Minibinder variants against bacterial triosephosphate isomerase

Target, triosephosphate isomerase: MKKIFAANWKLFKSPKETREFFGQFKELAGKATGEVVFFPSAISLEAASESLKGTSIKFGAQNCYFQAQGAFTGENSAQVVKDLGGSYVLIGHSERRAIFGEGDALVADKVAFVQGLGLTPMLCIGETLQERESAKTFRVLETQLNLGLAKADKTKPVVVAYEPVWAIGTGKVATPEQVAETHTDVFNILKALGFETAPILYGGSVKPDNAAGLIKQPHVNGFLVGGASLEAKSFSEIASV

Starting minibinder: SKRNYSAARREAGKERFLAYLRQRVARDRRAGEHIDRGSIARFLRQVLENDGFTQAEINREVRAFLASV

All judgments of binding here rest on predicted interfaces, so structures and outcomes alike were computed, not measured.

1. R27M, in the binder's first helix, was expected to hurt binding greatly. Arg27 had rested against target Phe138 and formed a salt bridge with target Asp185, whereas the methionine variant could not be placed reliably. Methionine suits an aromatic neighbour but cannot pair with a carboxylate, so the lost positive charge was a plausible cause. The starting design remained the parent sequence, the best so far and the basis for the next variant.

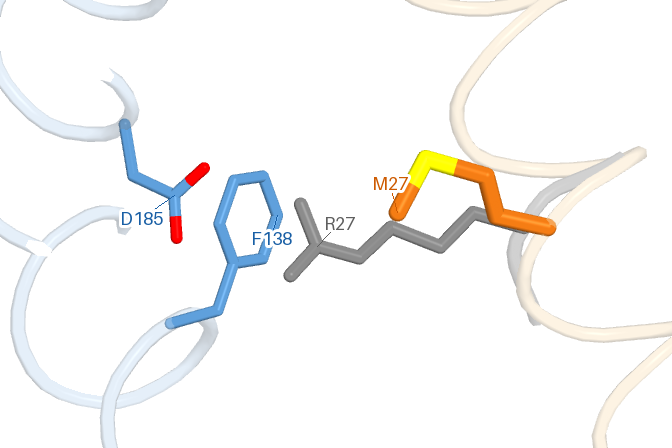
R27M laid onto the parent's pose, with the old side chain gray, the new one orange, and target Phe138 and Asp185 blue. Throughout, dashed lines are the polar contacts of just the one model drawn; only those that persist from model to model count as bonds in the text.

2. Together, R16Q, R27Y, N50I and D51W were expected to hurt badly and were dropped. In the parent, binder Arg16 and Asn50 had hydrogen-bonded to the backbones of target Lys191 and Ala150, while binder Arg27 and Asp51 had paired with target Asp185 and Lys154. No dependable complex emerged for the variant. Removing several polar anchors across both helices may have been too much, but no single replacement could be blamed.

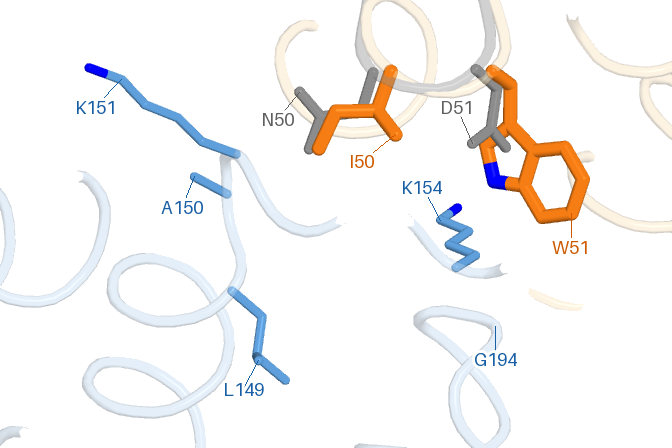
N50I and D51W laid onto the parent's pose near target Ala150, Lys151 and Lys154.

3. R16D was expected to make little difference to binding. Arg16, in the binder's first helix, had lain against target Lys191 and bonded to its backbone. The shorter, oppositely charged aspartate found no lasting partner, and the binder adopted a different pose. The arginine therefore seemed dispensable, although the shift complicated the comparison. The parent sequence was retained.

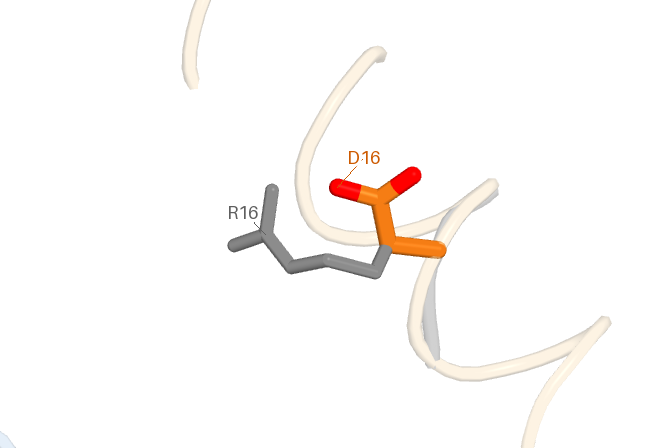
R16D, with the old binder laid onto the new pose.

4. The second-helix replacement D51E was expected neither to help nor to hurt, and was not kept. Glutamate preserved the salt bridge that aspartate had made with target Lys154. Elsewhere, binder Arg16 gained a hydrogen bond to the backbone of target Ala192, while binder Tyr5 and Arg24 lost their packing against target Lys154 and Arg139. The flexible lysine apparently accommodated an acidic partner of either length.

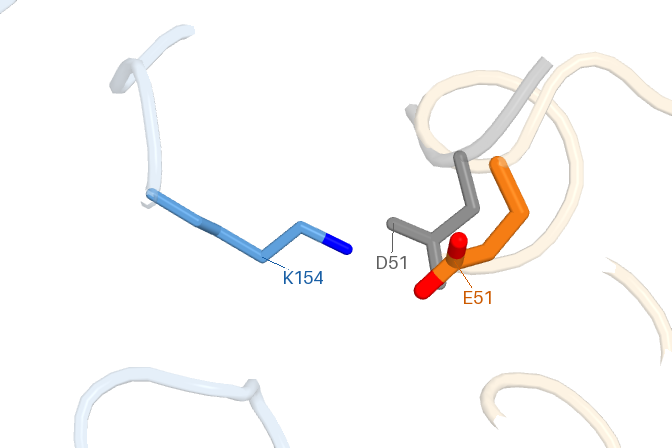
D51E beside target Lys154.

5. F43S was expected to hurt binding. From the binder's second helix, Phe43 had leaned on target Glu142 and Asn146, a turn apart on a helix. With serine, the binder's position became uncertain. Even polar residues offer surface for a ring to cover, and serine was probably too small to do so. Phenylalanine stayed.

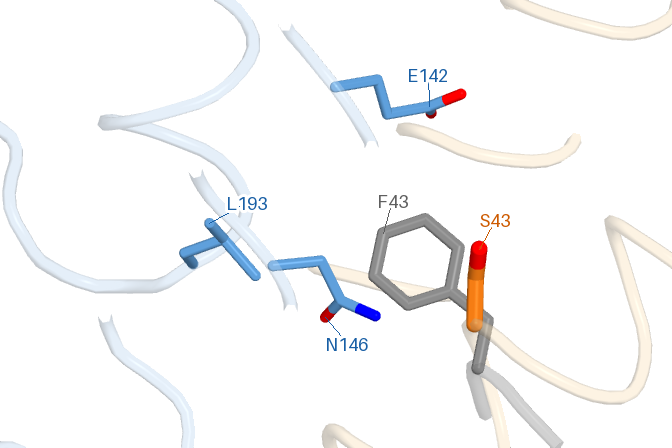
F43S with target Glu142, Asn146 and Leu193.

6. R3H, in the binder's N-terminal loop, was expected to help greatly. Arg3 had made no consistent contact, but histidine hydrogen-bonded to the backbones of target Lys151 and Ala152 and nestled against Ala152 and Asp153. Loops often leave backbone groups free for bonding, and a compact polar ring may have fitted this one better than a long, mobile cation near its lysines. This variant became the parent sequence.

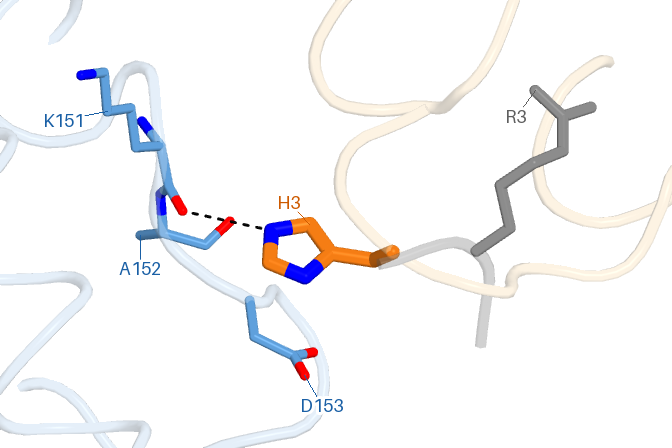
R3H near target Lys151, Ala152 and Asp153, with the old binder laid onto the new pose.

7. With R9W, the expectation was that binding would be badly hurt. Arg9, in the binder's first helix, had only grazed target Lys154 and Thr155, and the variant yielded no trustworthy placement. Such light contacts did not explain so large an effect, though the rigid indole may have lacked room beside the target loop. The replacement was discarded.

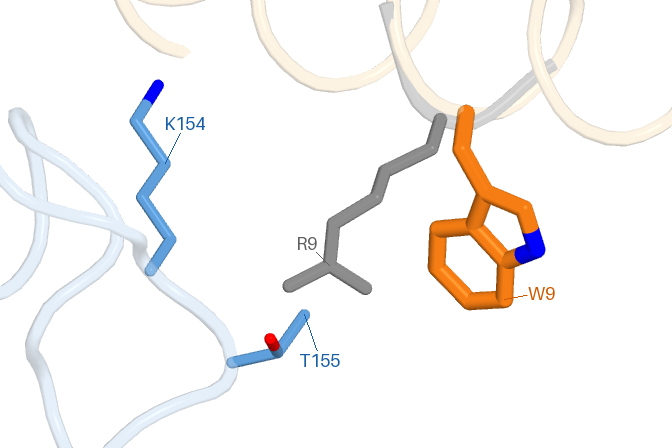
R9W laid onto the parent's pose beside target Lys154 and Thr155.

8. Q46L was expected to help by a wide margin and joined His3 in the parent sequence. At this position in the binder's second helix, glutamine and leucine both sat against target Ala150. Since the partner was unchanged, the gain probably came from a better chemical match: alanine's methyl group offers nothing to a polar amide, while leucine can shield it from water with hydrocarbon.

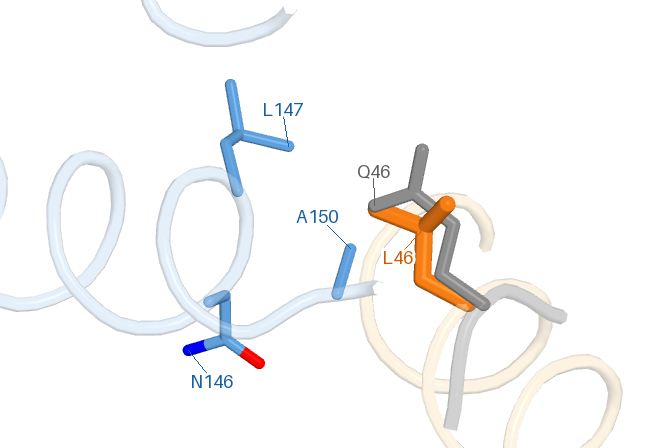
Q46L with target Asn146, Leu147 and Ala150.

9. The first-helix replacement F17Y was expected to hurt considerably and was set aside. Like phenylalanine, tyrosine covered target Ala192 and Leu193, and its hydroxyl added a hydrogen bond to target Lys154. Binder His3 gained a bond to the backbone of target Asp153, and binder Tyr20 gained packing against target Glu142. However, binder Arg42 and Phe43 lost their packing against target Leu147 and Thr143. Accommodating the hydroxyl in this sequence may have unsettled the second helix, at a cost the new bonds did not repay.

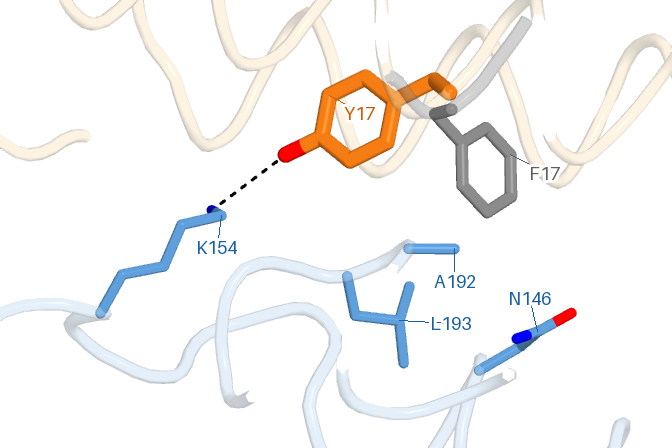
F17Y with target Asn146, Lys154, Ala192 and Leu193.

10. A variant combining S1Q, R9Q, L46P and D51L was expected to hurt binding severely. The previously unengaged first binder residue now met target Lys151, while position 9 lost its faint contact with target Thr155. Binder Pro46 merely brushed target Asn146, Leu147 and Ala150, and binder Leu51 lay against target Lys154 without the former salt bridge. Binder Asn50 gained a hydrogen bond to that lysine, but binder Tyr5, Tyr20 and Arg42 lost contacts with target Asp153, Ile189 and Leu147, respectively. A helix-disrupting proline and the missing charge pair were likely contributors, though neither was isolated. None of these replacements was kept.

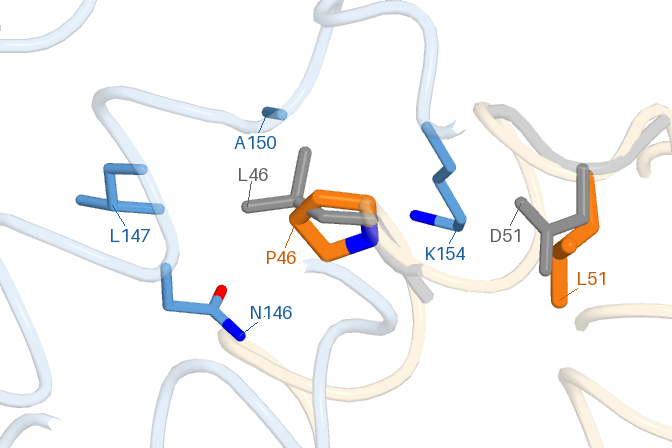
L46P and D51L with target Asn146, Leu147, Ala150 and Lys154.

11. Y5D, E33Y, F43L and V47D were jointly expected to hurt a great deal, leaving the parent sequence unchanged. Binder Tyr5 had hydrogen-bonded to target Asp153 and the backbone of Lys154, and binder Phe43 had spanned target Glu142, Thr143 and Asn146. Binder Glu33 had just reached target Arg139, and binder Val47 had skimmed target Asn146, Lys154 and Leu193. The variant could not be docked with any certainty. The loss of two rings, or a new charge beside a target leucine, could have been responsible.

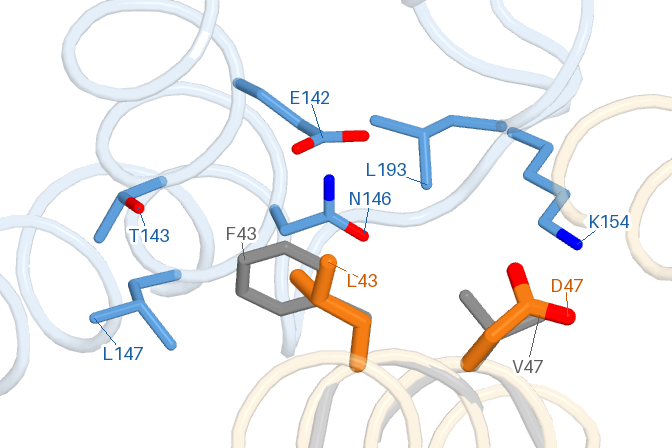
F43L and V47D laid onto the parent's pose near target Glu142, Thr143, Asn146, Lys154 and Leu193.

12. R24Y was expected to hurt binding sharply and was not carried forward. Arg24, in the binder's first helix, had lain along target Glu142 and formed a salt bridge with it, despite the nearby positive charge of target Arg139. Tyrosine removed both the attraction and the repulsion, and the modelled complex became unreliable. The salt bridge seemed to outweigh the like-charge penalty, although the ring's bulk may also have interfered.

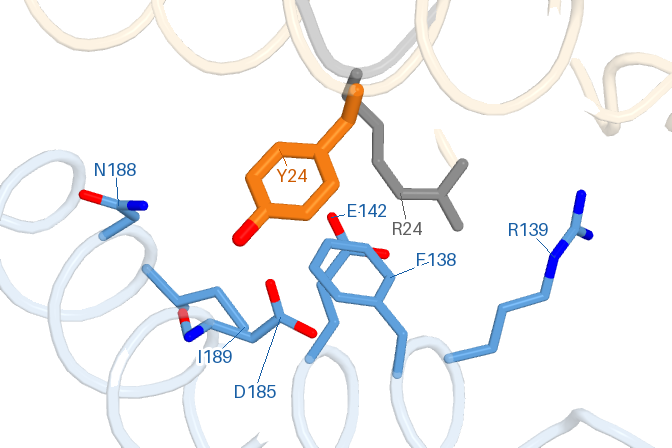
R24Y laid onto the parent's pose near target Phe138, Arg139 and Glu142.

13. The combination of F17Y, H34P, S39T and R42L was expected to help, and all four entered the parent sequence. Binder Tyr17 retained phenylalanine's packing against target Ala192 and Leu193, but its hydroxyl bonded to target Asn146, rather than to Lys154 as in variant 9. In the binder's connecting loop, Pro34 gave up histidine's marginal contact with target Arg139. In its second helix, Thr39 was as unengaged as serine had been, and Leu42 met target Leu147 more lightly than arginine had. Because F17Y alone had been strongly unfavourable, the accompanying replacements evidently mattered, perhaps by adjusting how the helices sat. None could be credited individually.

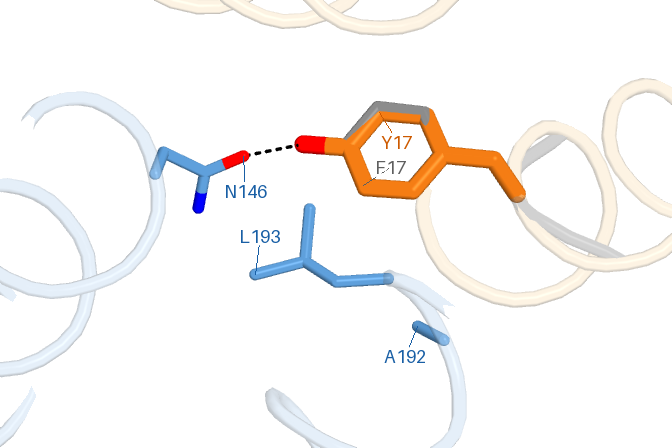
F17Y with target Asn146, Ala192 and Leu193.

14. Introducing R9E, R24E, E33N and N50S was expected to hurt heavily. Binder Arg9 and Glu33 had been peripheral, but binder Arg24 had paired with target Glu142, and binder Asn50 had bonded to the backbones of target Ala150 and Ala152. The variant had no well-defined position on the target and was rejected. Glutamate at position 24 would face another acid, and serine might fall short of the loop backbone, but these possible causes could not be separated.

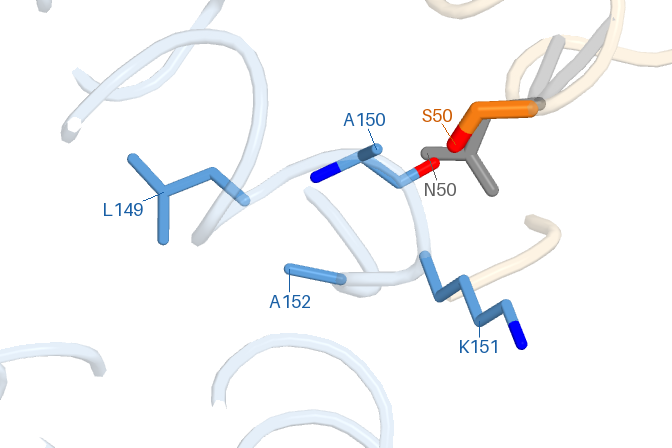
N50S laid onto the parent's pose near target Leu149, Ala150, Lys151 and Ala152.

15. No appreciable change in binding was expected from R27K, so arginine stayed. In this parent, binder Arg27 rested on target Phe138 without its earlier salt bridge to target Asp185, and lysine made no persistent contact at all. Set beside variant 1, this suggested that positive charge mattered more here than packing. The contacts did not establish that, however, and the two replacements were made in different parent sequences.

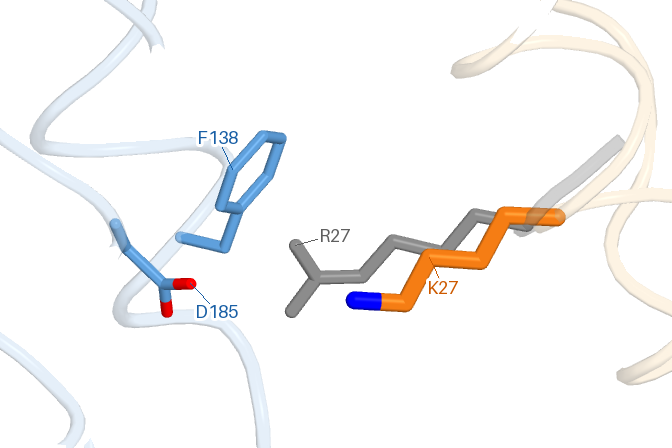
R27K with target Phe138 and Asp185.

16. H3Y was expected to leave binding about the same. Tyrosine kept histidine's hydrogen bond to the backbone of target Lys151, lost the one to Ala152, and spread across Lys151 as well as Ala152 and Asp153. Binder Phe43 also picked up target Leu147. Broader packing may have offset the lost bond, suggesting that either polar ring suited this loop. His3 remained in the parent sequence.

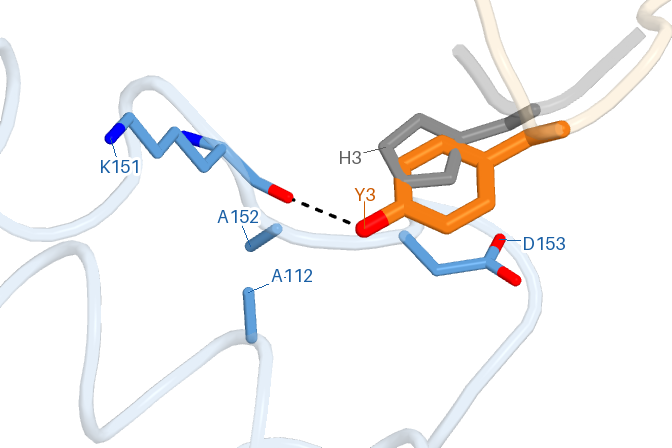
H3Y with target Lys151, Ala152 and Asp153.

17. Y20R, in the binder's first helix, was expected to hurt greatly and was not adopted. Tyr20 had served two roles, hydrogen-bonding to target Glu142 while covering target Ile189 and Ala192. With arginine, no credible arrangement was obtained. Although arginine could in principle pair with the glutamate, its flexible, charged side chain was probably a poor substitute for a ring on that nonpolar patch.

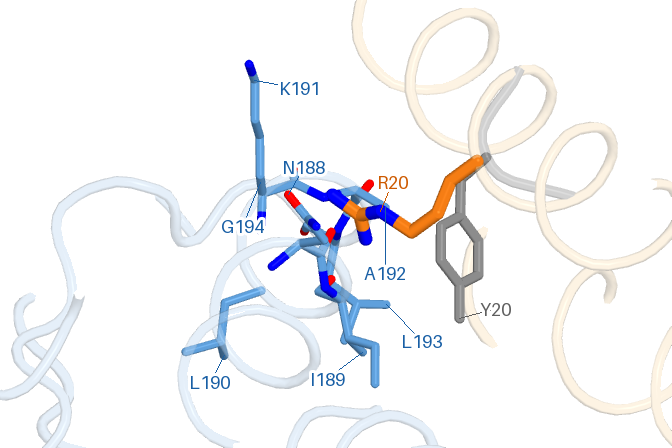
Y20R laid onto the parent's pose near target Ile189, Lys191, Ala192 and Leu193.

The best design overall was variant 13: SKHNYSAARREAGKERYLAYLRQRVARDRRAGEPIDRGTIALFLRLVLENDGFTQAEINREVRAFLASV

It carried R3H, F17Y, H34P, S39T, R42L and Q46L. Its interface was modelled with confidence, and it was predicted to bind far better than the starting design.

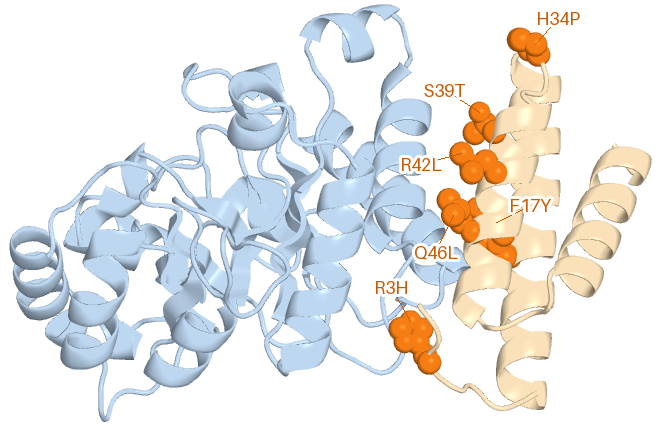
The whole final complex, with the target pale blue, the binder pale orange, and side chains that differ from the start as orange spheres.

Along the target loop from Ala150 to Lys154, the predictions favored a polar ring, histidine or tyrosine, at binder position 3 and leucine at position 46 against target Ala150. These positions gave the clearest single gains. Either aspartate or glutamate at binder position 51 served target Lys154. Binder Tyr5 and Asn50 also bonded to this loop, though they were replaced only in combinations.

Against the target helices, the predictions favored binder Tyr20 over target Ile189 and Ala192, binder Phe43 across target Glu142 to Asn146, and binder Arg24 paired with target Glu142. A positive residue appeared preferable at binder position 27, and binder Asp28 paired with target Arg139 but was never varied. Binder position 17 placed a ring on target Ala192 and Leu193, with tyrosine favored only alongside the replacements at 34, 39 and 42. The predictions argued against giving up the rings at binder positions 20 and 43, removing the positive charge at 24 or 27, or placing tryptophan at 9. Less directly, they also discouraged proline at 46 and nonpolar residues at 50 and 51.